Edits to a nanobody against a cupin domain-containing protein

The target is a cupin domain-containing protein from Actinomycetes.

Target sequence: MRIVRSTETRRTATPAAVMTTLASPTLGDAPFPLWRVEAAPGTAGPLHRVDAPQIWTLTAGTVTVEEGAVEGDTVEGGAAETGGEATELAAGDTLVIPAGQDRRFTPGPAGFTAIVAGPAGMRAAVPAAPDQLVDLAWAA

Starting nanobody, numbered sequentially along the chain: QVQLVESGGGLVRTGGSLRLSCAASGSNVIILSAKWYRQAPGLQREWIATIYLEGDIDYASSVEGRFTGSRENEETVYLYLNNLEPEDTAVYYCEVEIFLGTGNYWGQGTQVTVSS

Co-folded model of the target and the binder:
Amino acid sequence: MRIVRSTETRRTATPAAVMTTLASPTLGDAPFPLWRVEAAPGTAGPLHRVDAPQIWTLTAGTVTVEEGAVEGDTVEGGAAETGGEATELAAGDTLVIPAGQDRRFTPGPAGFTAIVAGPAGMRAAVPAAPDQLVDLAWAA
Amino acid sequence: QVQLVESGGGLVRTGGSLRLSCAASGSNVIILSAKWYRQAPGLQREWIATIYLEGDIDYASSVEGRFTGSRENEETVYLYLNNLEPEDTAVYYCEVEIFLGTGNYWGQGTQVTVSS
């Protein structure tokens, strides 16, 4: 067995959140990545999709998850590409997101912390450029 | 390994026009938002416009009606400077937020000089 100590973890900060790699193919030789997300209140993330499924478990705070519009519909207001459902998650809740599902995360008043897992080699895109696949640096 | 380059500055006469460009390069770069700032000698940096991925644009009141932002694609945005005055003389900077990028990125700036 392999122990990844808390002093060995890899931290990646984005404007939306801090991602801490807990284990991955390059950190502890894990078959898939595991990371923590920490997001401050008031900073909504972008609408995006990932080409693999993900499991999100909240460990602190709350987050609202908006699903993207399913059929390329022009929603009223134009900028609200998430014409789908919005659901609030709290600490202890687990979300399973299918591959290709558009989603946007909006942190609640205290922000949130989550643990995330998914397959190795995940890539993300925005709906405006669905063929531009971007590696998740914290999952490598 | 995102590189950000502002361009399009130069010397123009009062009443002239310029198009500034802010281009990000790198592997699969997508600009989520681009903020234009300017800084004249001896003054503080001034925010002038923000261009969003979804197409919305916010302007500072000091330039509204004269400057127009636009997005060419996921990697490039423009700022059109019209009816330029000597007070618009400054170095113009672009700050971008990149999808899944680490922090915000700034270029080296492009000089705009407006002569009377």

All structures and outcomes here reflect a computational view of the interface, and none is a laboratory measurement.

In round 1, the Phe99 to Lys edit in the binder's CDR3 is predicted to reduce affinity sharply. Phe99 rests against target Pro46, His48, Ala124, Ala125, Val126 and Val134, whereas the lysine variant cannot be placed reliably. This largely nonpolar patch probably suits a flat ring much better than a flexible, charged chain. The starting design remains the template, the best design so far, on which each edit is made.

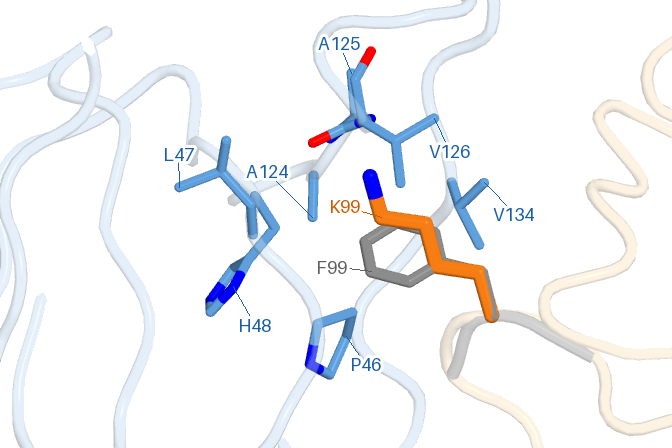
Phe99 to Lys, overlaid on the earlier pose near target Pro46, His48 and Val126, with the old side chain gray, the new one orange and target residues blue. Here and below, any dashes link polar atoms that lie close in one sampled model; the discussion ignores those that don't recur across predictions.

In round 2, the sequence containing Phe99 to Tyr is expected to bind much more loosely. Tyrosine keeps the ring and adds only a hydroxyl, yet no dependable pose emerges. The patch may lack room or a hydrogen-bonding partner for that polar tip.

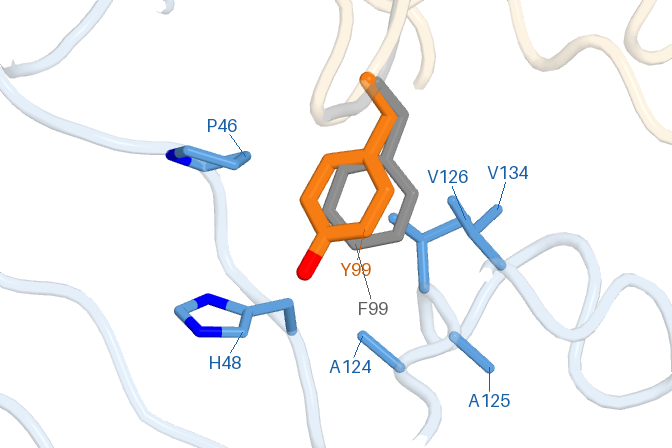
Phe99 to Tyr beside target Pro46, His48, Val126 and Val134.

Against the template, Gly101 to Leu in round 3 is predicted to give a poorer binder. This CDR3 glycine only grazes target Ala13, Thr14 and Pro15, and with leucine the docking becomes uncertain. A bulky side chain may be hard to accommodate there.

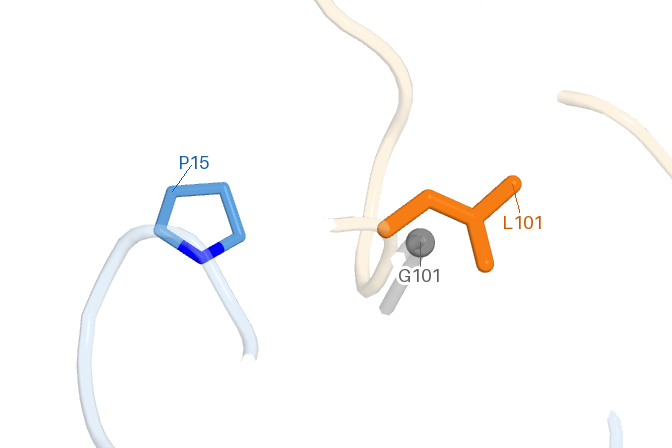
Gly101 to Leu beside target Pro15.

With the template as the baseline, Glu54 to Lys in round 4 greatly lowers predicted affinity. Glu54, in CDR2, forms a salt bridge with target Arg104 but also lies near the like-charged target Glu81. The lysine variant has no trustworthy pose, suggesting that the attraction to Arg104 matters more than any repulsion from Glu81.

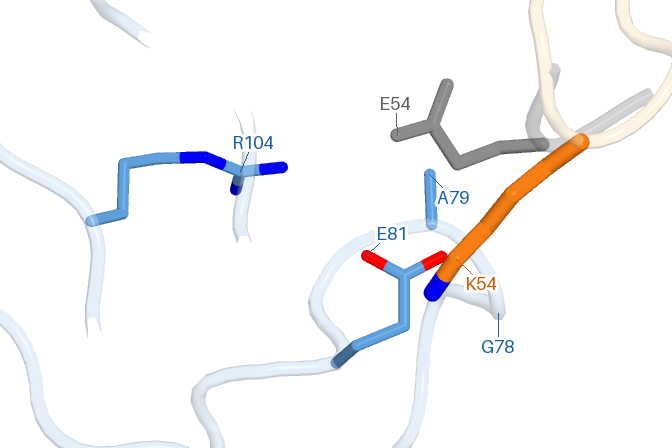
Glu54 to Lys, overlaid on the earlier pose near target Glu81 and Arg104.

In round 5, the Thr102 to Ala edit in CDR3 is about neutral for predicted affinity. Threonine brushes target Thr12 and Ala13, and alanine brushes only Ala13. The threonine hydroxyl and methyl group apparently contribute little, and the template stays as it is.

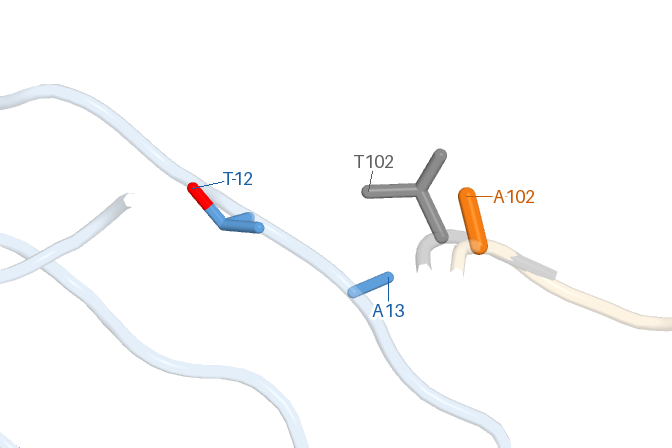
Thr102 to Ala beside target Thr12 and Ala13.

In round 6, the sequence containing Thr102 to Pro is modelled as binding more tightly. Proline makes only light contact, with target Ala13, Thr14 and Pro15, but in CDR1 both Asn28 and Ile30 now lean on target Val134. Since alanine made no clear difference, the gain may come from proline restraining the CDR3 backbone in a useful shape. This variant becomes the template.

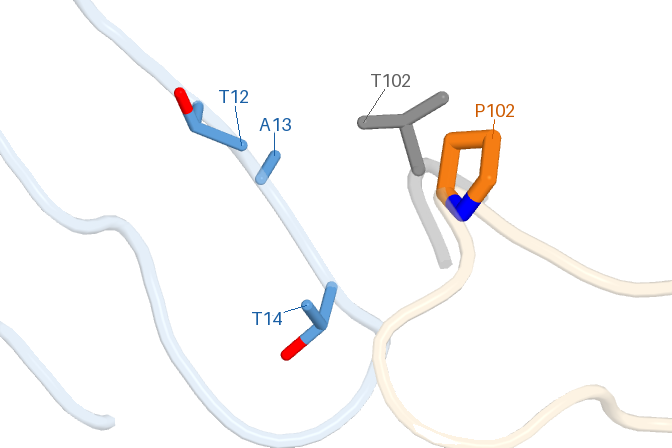
Thr102 to Pro beside target Thr12, Ala13 and Thr14.

Round 7 changes Leu32 to Tyr in CDR1, which is predicted to make a better binder. Leucine meets only target Pro46, while tyrosine reaches Pro15 as well, and aromatic rings often stack well on prolines. Binder Glu54 gains a hydrogen bond to the backbone of target Leu47, and framework Glu75 gains one to target Gln132. Some packing is lost, including that of binder Ile30 on target Val126. Tyr32 is carried forward.

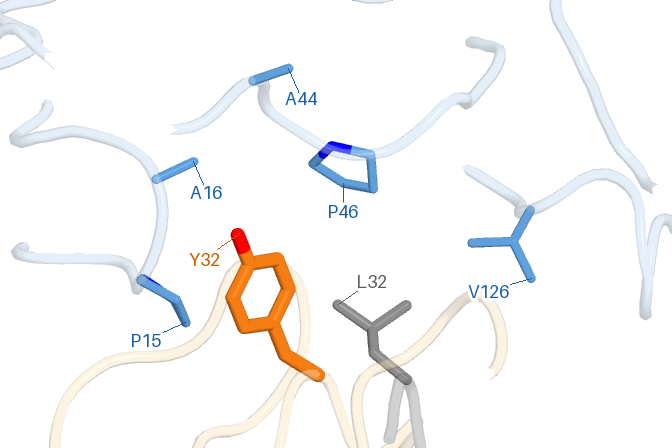
Leu32 to Tyr beside target Pro15, Ala16 and Pro46.

Relative to this template, Glu54 to Asp in round 8 lowers computed affinity steeply. Glutamate lies against target Pro46, hydrogen-bonds to the Leu47 backbone and pairs with Arg104, whereas aspartate holds no lasting contact. The charge is the same but the side chain is one carbon shorter, so reach appears to matter as well as charge.

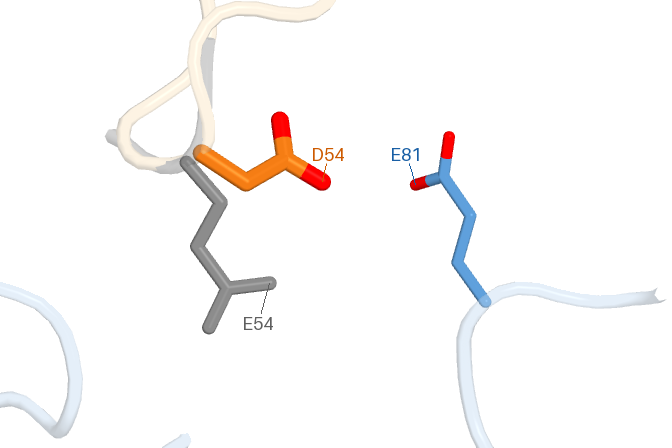
Glu54 to Asp near target Glu81, with the earlier binder overlaid on the new pose.

In round 9, the Gly101 to Pro edit causes a large drop in predicted affinity. Glycine's light contact with target Ala13, Thr14 and Pro15 gives way to an unresolved binding mode. Proline is both bulkier and more rigid, and directly before Pro102 it may prevent the loop from taking the shape it needs.

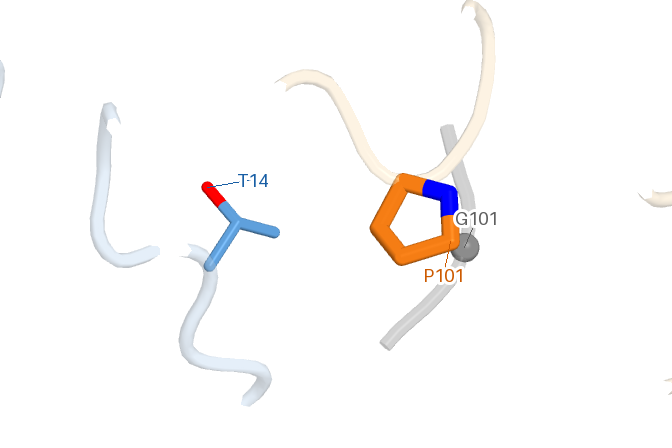
Gly101 to Pro beside target Thr14.

In round 10, the sequence containing Asn28 to Pro is expected to bind about as tightly as the template. This CDR1 asparagine packs against target Leu133 and Val134, which proline only skims. Binder Ile30 regains target Val126, while binder Phe99 and Leu100 lose target Ala124 and Val134, respectively. The position seems tolerant, and the edit is not retained.

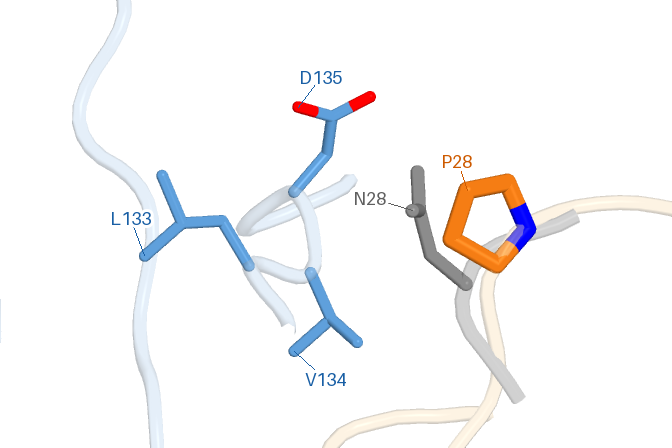
Asn28 to Pro beside target Leu133, Val134 and Asp135.

Round 11 combines Leu53 to Ile in CDR2 with Gly101 to Ser in CDR3, and the pair is predicted to yield a better binder. Isoleucine keeps leucine's contact with target Pro46 but gives up Val126, and the small serine grazes the same residues as glycine. Binder Tyr32 extends to target Ala16, and binder Asn28 and framework Glu74 settle against target Gln132. The gain may reflect a subtle reseating of the binder, but it cannot be assigned to either edit alone. Both enter the template.

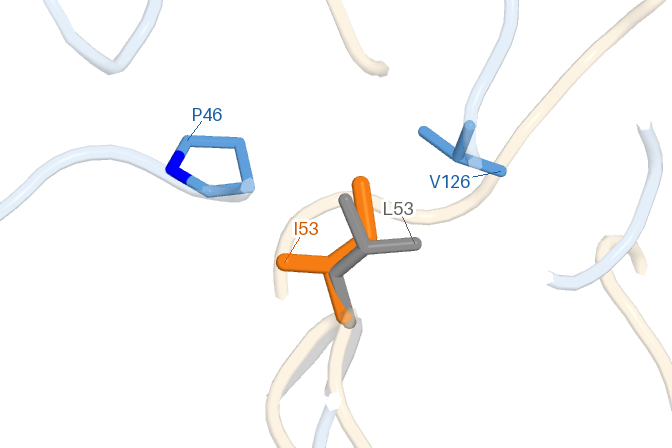
Leu53 to Ile beside target Pro46 and Val126.

Starting from that template, Tyr32 to Leu in round 12 lowers predicted affinity substantially. Tyrosine covers target Pro15, Ala16 and Pro46, while leucine retains only Pro46. Binder Ile53 and Glu54 also lose Pro46, with Ile53 moving to target Val126 and Ala128. Together with round 7, this suggests that the ring both spans the two prolines and helps position CDR2.

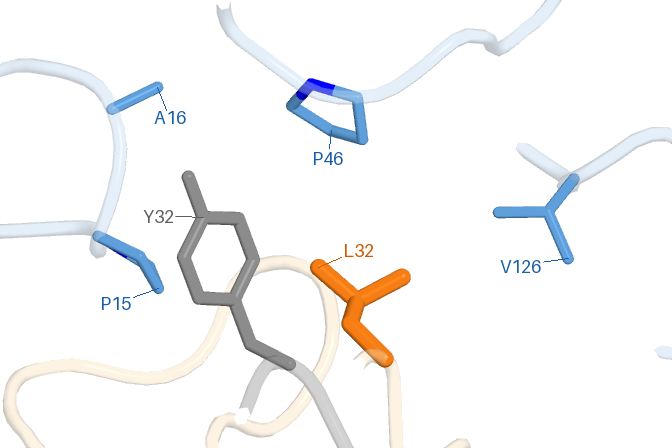
Tyr32 to Leu beside target Pro15, Ala16 and Pro46.

In round 13, the Gly103 to Asp edit in CDR3 is computed to reduce affinity severely. Glycine just reaches target Ala13, and aspartate has no persistent partner. Farther away, binder Asn28 loses its packing on target Gln132 and Leu133 and its hydrogen bond to the Leu133 backbone. The local contacts do not explain so large an effect, although the loop may depend on a backbone shape that glycine adopts easily.

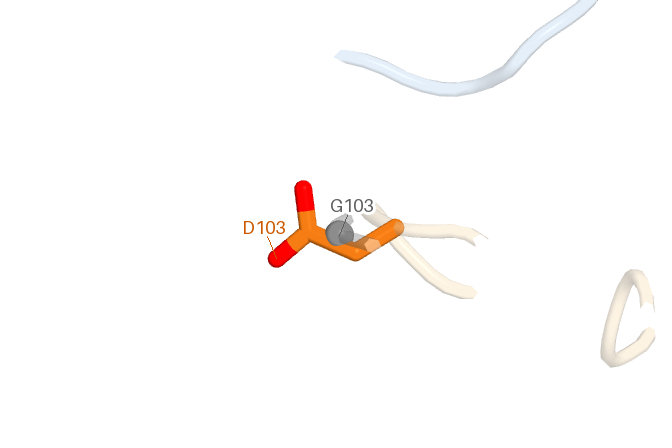
Gly103 to Asp, with no target residue near enough to be drawn.

In round 14, the sequence containing Phe99 to His is predicted to bind far more loosely. Here phenylalanine sits on target Pro46, His48 and Val126, and the smaller, more polar histidine yields no credible placement. Lysine, tyrosine and histidine all introduce polar atoms, so the site probably prefers a wholly nonpolar side chain.

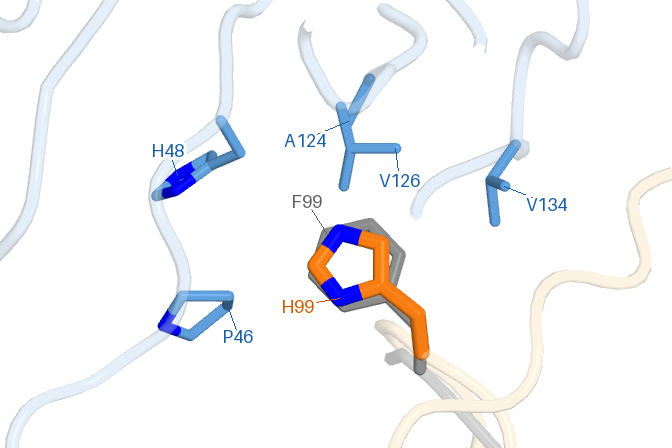
Phe99 to His beside target Pro46, His48 and Val126.

Round 15 pairs Ile30 to Asn in CDR1 with Glu97 to Gln in CDR3, which together are expected to leave a much poorer binder. Isoleucine packs against target Gln132 and Val134, whereas asparagine merely brushes Val126. Glutamine keeps glutamate's contact with target Pro15. Binder Tyr32 also loses target Ala16, and binder Ile53 loses target Pro46. Lost nonpolar packing at position 30 is a plausible cause, but removal of the charge at 97 may also contribute.

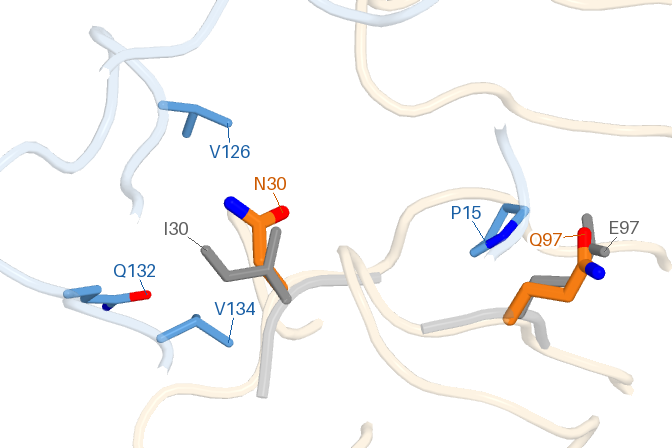
Ile30 to Asn and Glu97 to Gln beside target Pro15, Val126, Gln132 and Val134.

Compared with the template, Ser101 to Tyr in round 16 greatly lowers modelled affinity. Serine lightly touches target Ala13, Thr14 and Pro15, and the much larger tyrosine manages only glancing contact with Ala13, Pro15 and Val134. Binder Phe99 gains target Ala124 and Val134, but binder Glu54 comes off target Pro46. As with leucine, bulk at this position seems to disturb the fit.

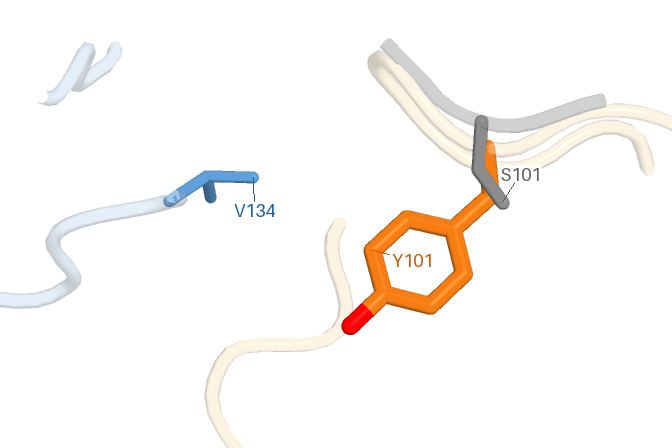
Ser101 to Tyr beside target Val134.

In round 17, the Tyr32 to Pro and Glu54 to Val edits together reduce predicted affinity sharply, and no reliable pose remains. Proline lacks the aromatic ring that covered target Pro15, Ala16 and Pro46. Valine can form neither the salt bridge to target Arg104 nor a side-chain hydrogen bond to Leu47. Either loss could be costly, and their shares cannot be separated.

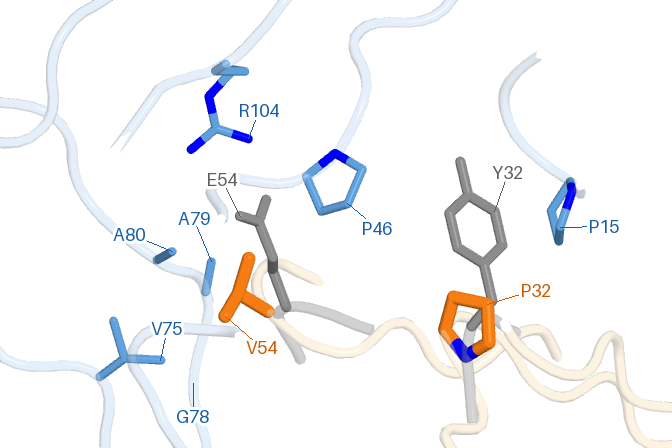
Tyr32 to Pro and Glu54 to Val, overlaid on the earlier pose near target Pro15, Pro46 and Arg104.

The best design overall is the round 11 template, carrying Leu32 to Tyr, Leu53 to Ile, Gly101 to Ser and Thr102 to Pro. It is predicted to bind far better than the starting design, and its interface is modelled with confidence.

Final sequence: QVQLVESGGGLVRTGGSLRLSCAASGSNVIIYSAKWYRQAPGLQREWIATIYIEGDIDYASSVEGRFTGSRENEETVYLYLNNLEPEDTAVYYCEVEIFLSPGNYWGQGTQVTVSS

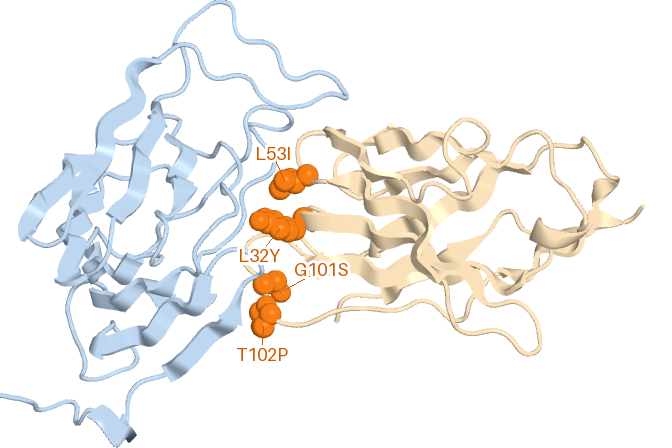
The whole final complex, with the target pale blue, the binder pale orange and the side chains that differ from the start as orange spheres.

Against this target, the predictions favor a binder with phenylalanine at 99 on target Pro46, His48 and Val126, tyrosine at 32 across target Pro15, Ala16 and Pro46, and glutamate at 54, long enough to reach target Arg104 and the Leu47 backbone. They also favor a CDR3 with a small residue at 101, proline at 102 and glycine at 103. Isoleucine at 53 and serine at 101 are supported only as a pair, as is keeping Ile30 and Glu97. Binder Leu100 on target Val134 and Trp138, and binder Val29, Glu74 and Glu75 around target Gln132, contribute contacts but are untested, while position 28 tolerates proline. The predictions argue against polar groups at 99, a shorter or positively charged side chain at 54, a return to leucine at 32, bulk or proline at 101, and aspartate at 103.